User: My nanobody covers a patch of the bacterial transcription elongation factor GreA made mostly of beta strands, with adjoining loops and a little helix.

Target: MAYNYITQEGYDKILAELAELESVQRPEISRQIAEARDKGDLSENAEYDAAKEAQGILETKIAQLKGLIANARIIDESQVSTESVQILNKVTIKNVKTGVVMAYTLVSDSEANLKENKISVNTPIAQGLMGKKIGDLVSIKVPSGLVEFEIIDITL

Starting binder: QWQLVESGGGLVQAGGSLRLSCTASGFTFSDYLMGWYRQTAGNEREWVAFIQFGGTTLYADSVKGRFTISRDNAKNTVYLQMNSLKPEDTAVYYCAAFLIDDEDAYVTEEYWGQGTPVTVSS

Modelled complex:
């Protein structure tokens, strides 16, 4: 199981969400279940069925967040360098053949979001970029074959 | 049937300005990254500007501070505002659209316009 490399801010957000689920939402759902039971015939009780479904969803979410915490490794953002590619760097790359230029921020799986230009360090592209420097040519295997990129900038 | 149509090119004096437009149809414009490229006779096509998701813009060093790329998703149009033009900016300018794989972030589709010529006289 890989570590969940995450910022302090991201870790605190997970803790805050977990606390809300456990201290507010879990007791509320337990109350709803108890109220539904007090109305009698559980075999035809839509209120009881909805509360039980919500409980299942809640407990799944709690377990997921606890897993992220248990595997978390917090990155000291003040010590993140741009001398060579590492997590939290924004890397600008140019496809050598096509000339297409893109920039991606390298993040953990839990923070990955392509629409925000954030890719996981576990992706083939990010793996090929790790440890490289500005000006390096990098060959990366993708489903369509090998793609060669030049690193043209590394920033935060 | 997809289409990219460039417009706004022409003849301009050095130091002048032009605004290029590229209107897209036949695909979901907001899903595509957009860029501008240019080509002079006998040379390879070179990258000029690129606009990513979230509006992040990237520029070639030769045009930084002078050119601005923007997009209007409601009009399916990408723009290149070219200021302080120099004779070396003379080229055919091409609009391009790129689709990126959701998981591995590599280009899966690319579309190119026909080009619009720009001439900057000294």
């Amino acid at each position: 199981m890989a570590y969940n490399y995450i910022t302090q801010e991201g870790y605190d957000k997970i803790l805050a969400e977990l606390a809300e689920l456990e201290s507010v939402q879990r007791p509320e759902i337990s109350r709803q279940i108890a109220e539904a039971r007090d109305k009698g015939d559980l075999s035809e009780n839509a209120e009881y069925d909805a509360a039980k479904e919500a409980q299942g969803i809640l407990e799944t979410k709690i377990a997921q967040l606890k897993g992220l915490i248990a595997n978390a490794r917090i990155i000291d953002e003040s010590q993140v360098s741009t001398e060579s590619v590492q997590i939290l760097n924004k890397v600008t790359i140019k496809n050598v053949k096509t000339g297409v230029v893109m920039a991606y921020t390298l993040v953990s799986d839990s923070e990955a979001n392509l629409k925000e230009n954030k890719i996981s360090v576990n992706t083939p592209i990010a793996q090929g970029l790790m440890g490289k420097k500005i000006g390096d040519l990098v060959s990366i295997k993708v489903p369509s074959g090998l793609v060669e990129f030049e690193i043209i900038d590394i920033t935060l | 049937q997809w289409q990219l149509v460039e417009s706004g090119g022409g003849l301009v004096q050095a130091g002048g300005s032009l605004r290029l437009s590229c209107t897209a149809s036949g695909f979901t414009f907001s899903d595509y990254l957009m860029g501008w490229y240019r080509q002079t006779a006998g040379n390879e096509r070179e990258w000029v500007a690129f606009i990513q998701f979230g509006g992040t813009t990237l520029y070639a060093d030769s045009v930084k501070g002078r050119f601005t790329i923007s997009r209007d998703n409601a009009k399916n149009t990408v723009y290149l505002q070219m200021n302080s033009l120099k004779p070396e900016d003379t080229a055919v300018y091409y609009c391009a659209a790129f689709l990126i794989d959701d998981e591995d972030a590599y280009v899966t589709e690319e579309y190119w316009g026909q080009g619009t010529p720009v001439t900057v006289s000294s």

Expert: The binder lies across the target strand running from Gly99 to Tyr104, and its CDR3 reaches target Pro124, Val142 and Pro143. All structures and effects of swaps here are computed, not measured. Numbering is sequential along each chain and follows no antibody scheme. Each mutant is compared with the parent, the best binder so far.

User: Glu110 in CDR3 grazes target Thr98. Is Glu110Arg something I'd regret ordering?

Expert: Probably; predicted binding gets far worse. No reliable pose emerges, so contacts can't explain it, though the charge reversal may be responsible.

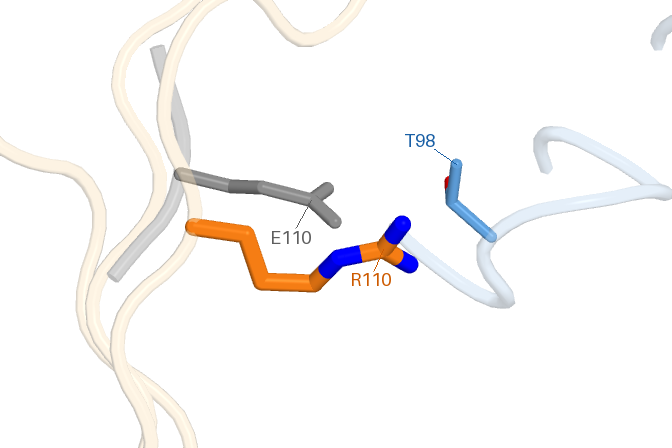
Glu110Arg beside target Thr98, with the old side chain gray, the new one orange and target residues blue. Throughout, dashed lines are the polar contacts of just the one model drawn; the text counts only contacts that most of the models share.

User: Thr56 in CDR2 brushes target Lys90 and Asn117. Can I order Thr56Asn without losing binding?

Expert: Yes, binding is expected to hold steady. Asparagine brushes the same pair, suggesting that either small polar residue suits this edge. The parent keeps threonine.

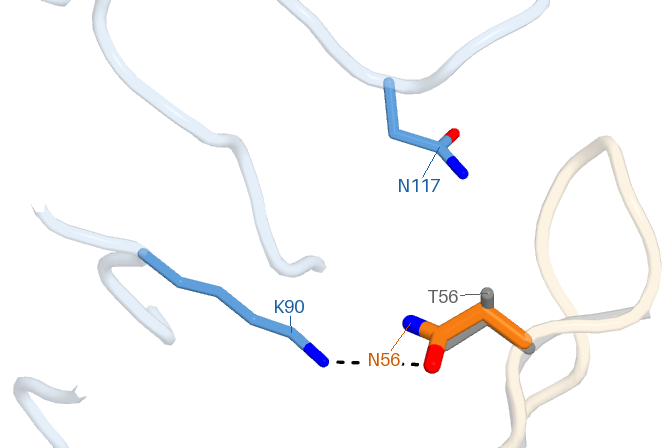
Thr56Asn with target Lys90 and Asn117.

User: Asp102 in CDR3 only just reaches target Leu114. What does Asp102Glu do to affinity?

Expert: Nothing meaningful in the prediction, so the parent stands. Glutamate keeps the charge and the marginal contact, and packing gains and losses around target Met102 may cancel.

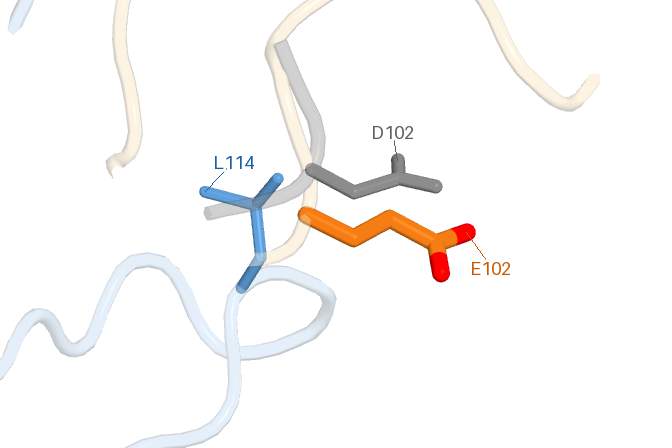
Asp102Glu near target Leu114.

User: Leu58 in CDR2 rests on target Val101, Met102 and Ala103. What consequence does Leu58His have?

Expert: Predicted binding becomes stronger, and this mutant becomes the parent. Histidine covers the same residues. Elsewhere, binder Leu33 meets target Val100, binder Phe50 meets target Gly99, and binder Tyr37 moves its hydrogen bond from the backbone of target Gly99 to that of Thr98. Binder Phe53 loses its backbone hydrogen bond to target Asn117. A compact, polar ring may sit better against this strand.

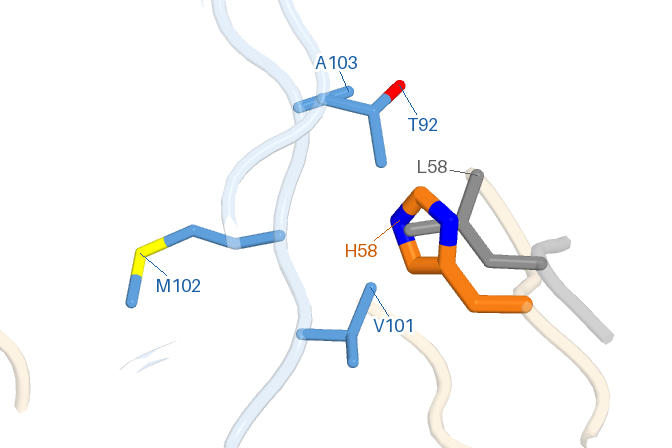
Leu58His with target Thr92, Val101, Met102 and Ala103.

User: Ala105 in CDR3 touches target Tyr104, Ile125 and Phe149. Would I regret ordering Ala105Phe?

Expert: Probably; modelled binding gets worse. The ring gains target Leu114 and Ile119 but loses Phe149, while binder Asp104 and Tyr106 lose target Pro124 and Pro143, respectively. Its rigid bulk may displace its loop neighbours.

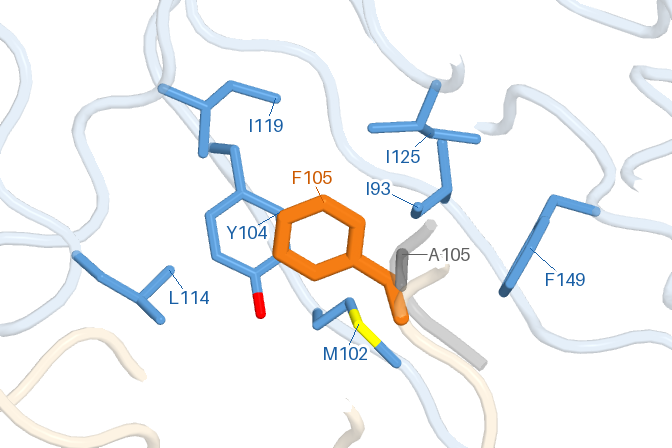
Ala105Phe among target Tyr104, Leu114, Ile119, Ile125 and Phe149.

User: Phe50 in CDR2 lies against target Gly99, Val100 and Val101. Can I order Phe50Leu without worrying?

Expert: No, binding is predicted to drop sharply, with no dependable pose. Leucine may be too small to cover the strand as the flat ring does.

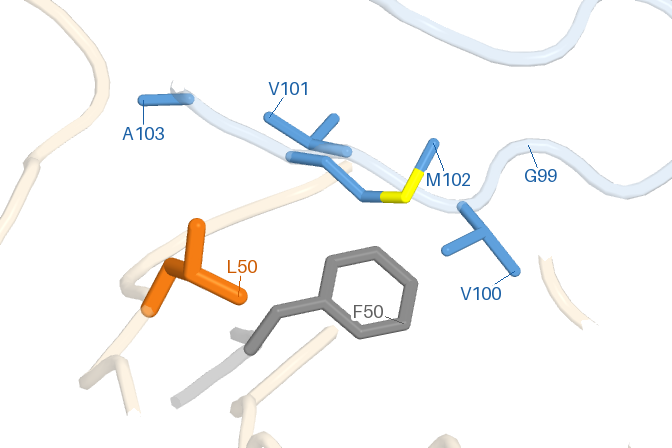
Phe50Leu over target Gly99 through Ala103.

User: Tyr106 in CDR3 sits on target Val142, Pro143 and Val147. What does Tyr106Phe do to affinity?

Expert: It greatly lowers predicted affinity, and the binder's placement becomes uncertain. Only the hydroxyl is removed, so it seems important, although the contacts don't show why.

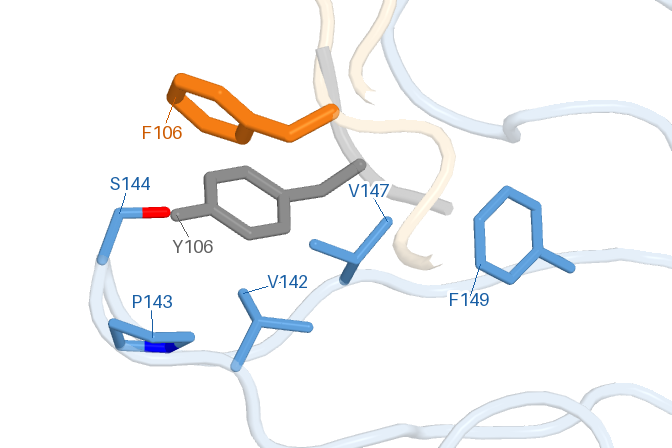
Tyr106Phe with target Val142, Pro143 and Val147.

User: What consequence does Phe50Tyr have, in the ring covering target Gly99 to Val101?

Expert: Computed binding becomes much weaker, without a credible pose. The added hydroxyl may lack room or a polar partner on this greasy surface. With leucine also disfavored, both shape and polarity seem to matter.

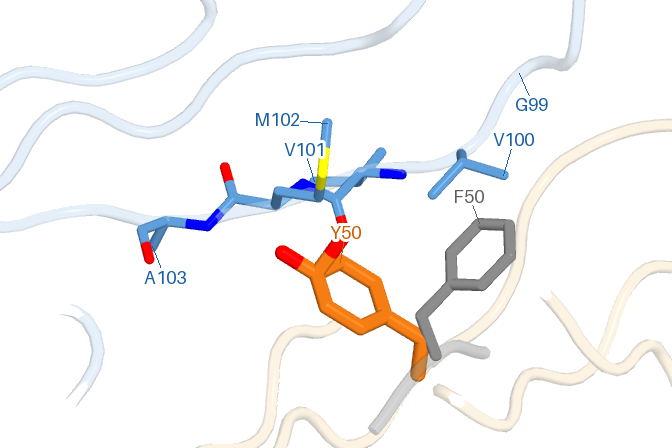
Phe50Tyr against target Gly99 through Ala103.

User: Would I regret Tyr106Ile, replacing the ring on target Val142, Pro143 and Val147?

Expert: Probably; predicted binding gets far worse, and the pose is unresolved. Neither isoleucine nor phenylalanine can stand in for tyrosine, so hydrophobicity alone appears insufficient.

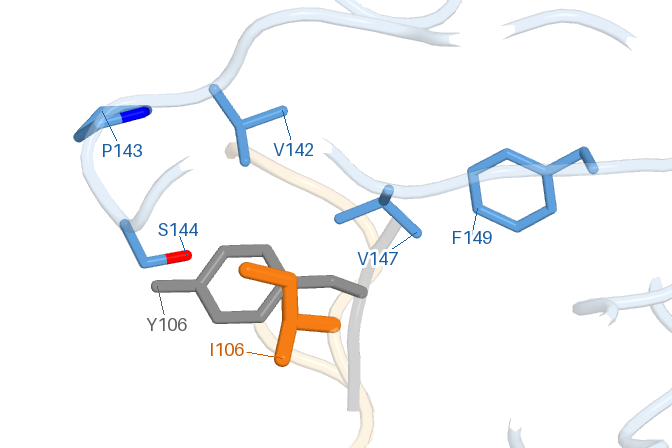
Tyr106Ile beside target Val142, Pro143 and Val147.

User: His58 covers target Val101 to Ala103. Can I order His58Phe without losing binding?

Expert: No, expect a steep drop, with no trustworthy placement. Histidine outranks both leucine and phenylalanine, which suggests that its polarity and modest size count for more than simply having a ring.

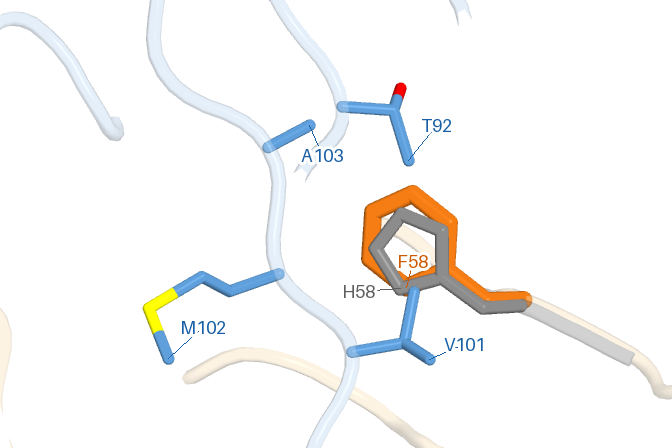
His58Phe with target Thr92, Val101, Met102 and Ala103.

User: Phe98 in CDR3 presses on target Val100. What does Phe98Tyr do to affinity?

Expert: It lowers modelled affinity a great deal and leaves no convincing pose. Burying a hydroxyl beside the valine could cost hydrogen bonds to water without replacing them.

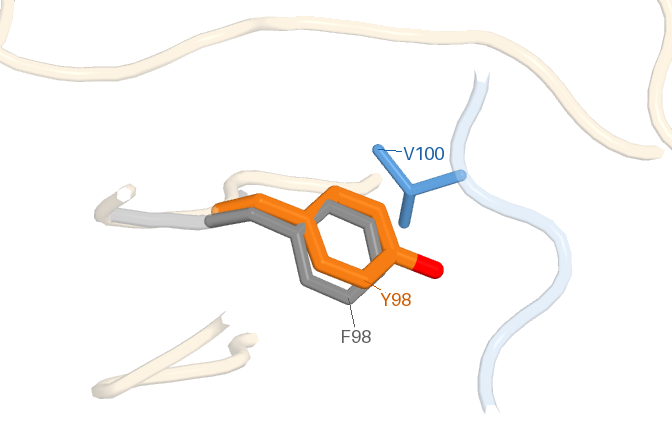
Phe98Tyr next to target Val100.

User: And what consequence does Phe98Leu have at that contact with target Val100?

Expert: Predicted binding becomes weaker. Leucine still touches the valine, but the pose shifts. Binder Leu33 loses target Val100, binder Phe50 trades target Gly99 for Met102, and binder Tyr37 bonds to the backbone of target Val101 instead of Thr98. The smaller side chain may let the binder slide along the strand.

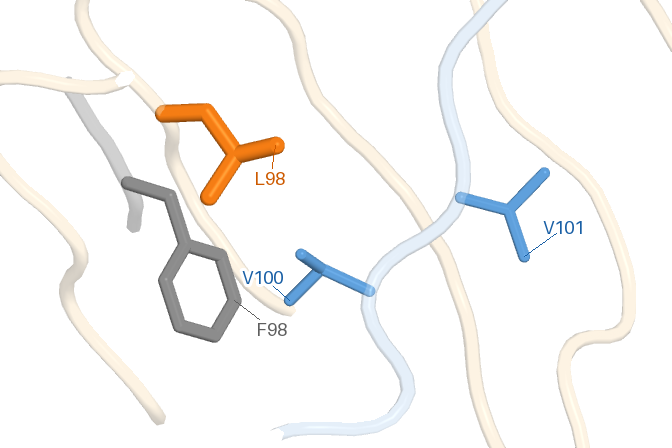
Phe98Leu with target Val100 and Val101.

User: Leu33 in CDR1 also leans on target Val100. Is Leu33Ile an order I'd regret?

Expert: Probably; computed binding gets worse. Isoleucine loses that valine and merely skims target Met102, though binder His58 gains a hydrogen bond to the backbone of target Ala103. Branching nearer the backbone probably spoils the fit against the valine.

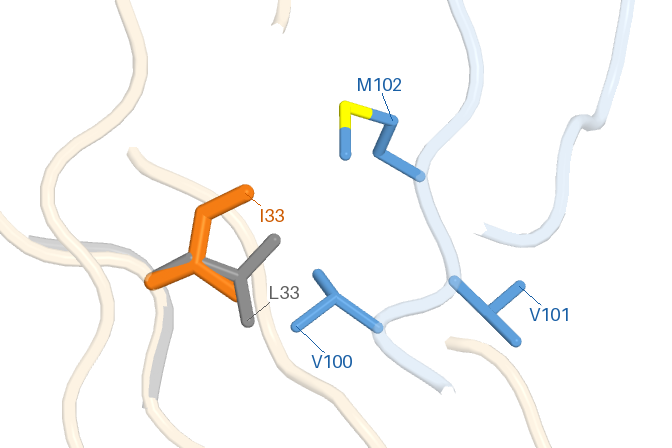
Leu33Ile with target Val100, Val101 and Met102.

User: Asp101 in CDR3 has only a glancing contact with target Tyr104. Can I safely order Asp101Ala?

Expert: No, binding is predicted to fall heavily, and no clear pose forms. So faint a contact doesn't explain this; the aspartate might help shape the loop.

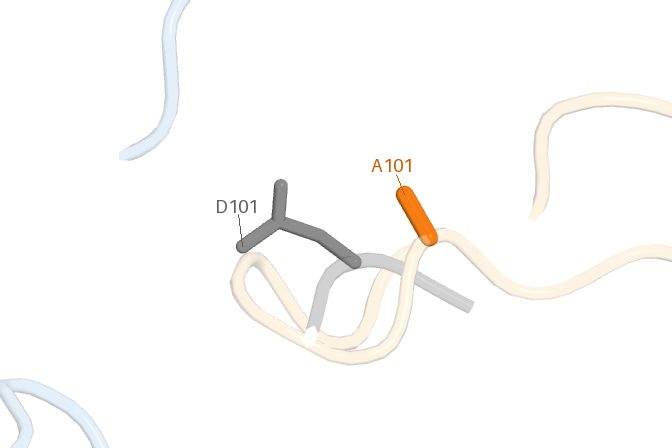
Asp101Ala, with no target residue close enough to be drawn.

User: Glu103 in CDR3 shares a backbone-to-backbone hydrogen bond with target Ile125. What does Glu103Leu do to affinity?

Expert: It lowers predicted affinity sharply, leaving the pose in doubt. Leucine could make the same backbone bond, so the cause may be the lost charge or an altered loop.

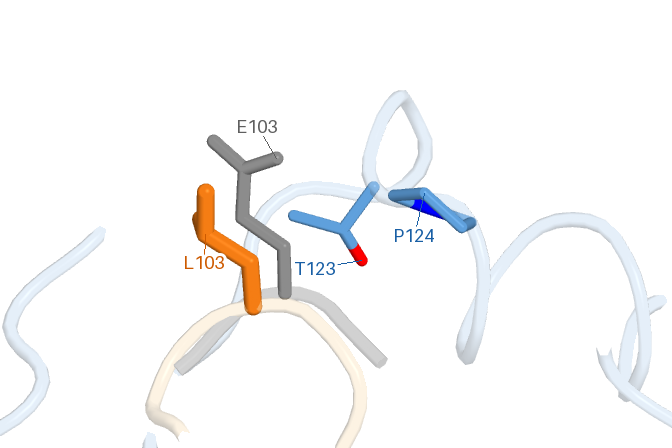
Glu103Leu near target Thr123 and Pro124.

User: What consequence does Phe98Trp have for the ring against target Val100?

Expert: Modelled binding becomes far weaker, with no settled placement. Tryptophan is probably too large for a space where phenylalanine also beats tyrosine and leucine.

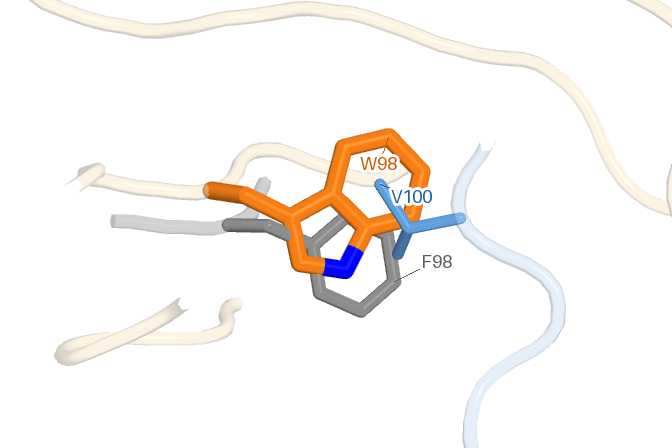
Phe98Trp beside target Val100.

User: Would I regret Ala105Leu, where alanine meets target Tyr104, Ile125 and Phe149?

Expert: No, it improves predicted binding and joins His58 in the parent. Leucine keeps target Tyr104 and Ile125, though not Phe149, and binder Phe53 regains its backbone bond to target Asn117. Leucine may fill this hydrophobic hollow better than alanine while adapting more readily than phenylalanine.

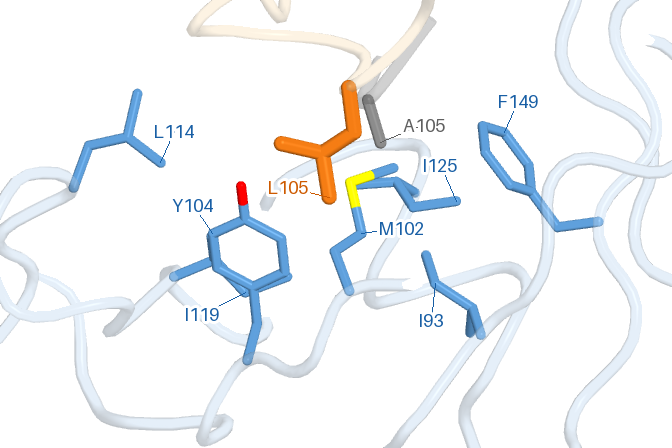
Ala105Leu among target Met102, Tyr104, Ile119, Ile125 and Phe149.

User: Besides that backbone bond, Phe53 in CDR2 lies against target Lys115. Can I order Phe53Val without losing binding?

Expert: Yes, binding is expected to improve, and the swap is kept. Valine makes no consistent contact with the target, so its contacts don't explain the gain. A smaller side chain might let the rest of the binder seat better.

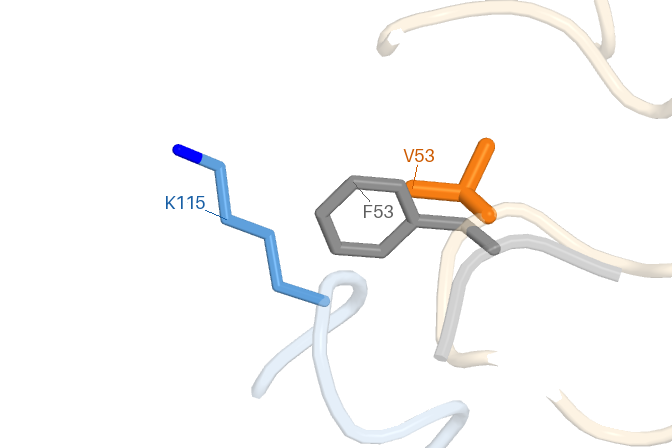
Phe53Val near target Lys115.

User: Which mutant ranks best overall?

Expert: Phe53Val/Leu58His/Ala105Leu. Its predicted binding is far better than the starting binder's, and confidence in its modelled interface is moderate.

Sequence: QWQLVESGGGLVQAGGSLRLSCTASGFTFSDYLMGWYRQTAGNEREWVAFIQVGGTTHYADSVKGRFTISRDNAKNTVYLQMNSLKPEDTAVYYCAAFLIDDEDLYVTEEYWGQGTPVTVSS

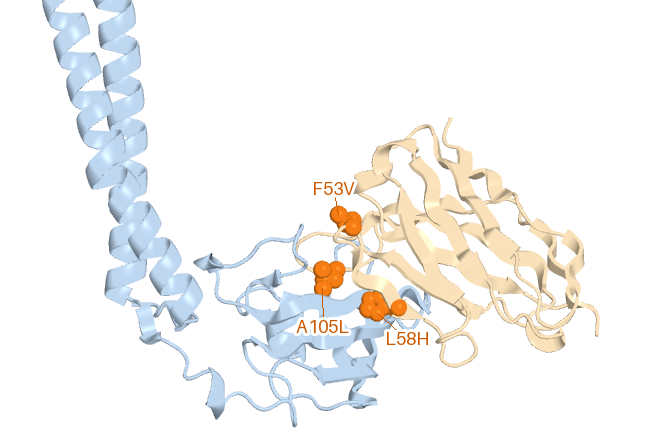
The whole complex, with the target pale blue, the binder pale orange and the Phe53Val/Leu58His/Ala105Leu side chains as orange spheres.

User: What does this target want from a binder?

Expert: The predictions favor closely fitted hydrophobic cover for target Val100 and Val101, supplied by binder Leu33, Phe50 and Phe98, with histidine at binder position 58 further along the strand. Binder Trp47 adds packing, and Tyr37 and Gln52 hydrogen bond to the target backbone, though no swap tests these residues.

In CDR3, they favor leucine at 105, which in the best mutant nestles among target Met102, Tyr104, Ile119 and Ile125, and tyrosine at 106 against target Val142, Pro143 and Val147. At the edge, binder position 53 does better with valine than phenylalanine, while 56 and 102 tolerate the conservative swaps tried.

The predictions argue against resizing or adding a hydroxyl to binder Phe50 or Phe98, moving the branch of Leu33, replacing Tyr106, or putting phenylalanine at 58 or 105. They also favor keeping the binder's acidic Asp101, Glu103 and Glu110, however little those side chains appear to touch the target.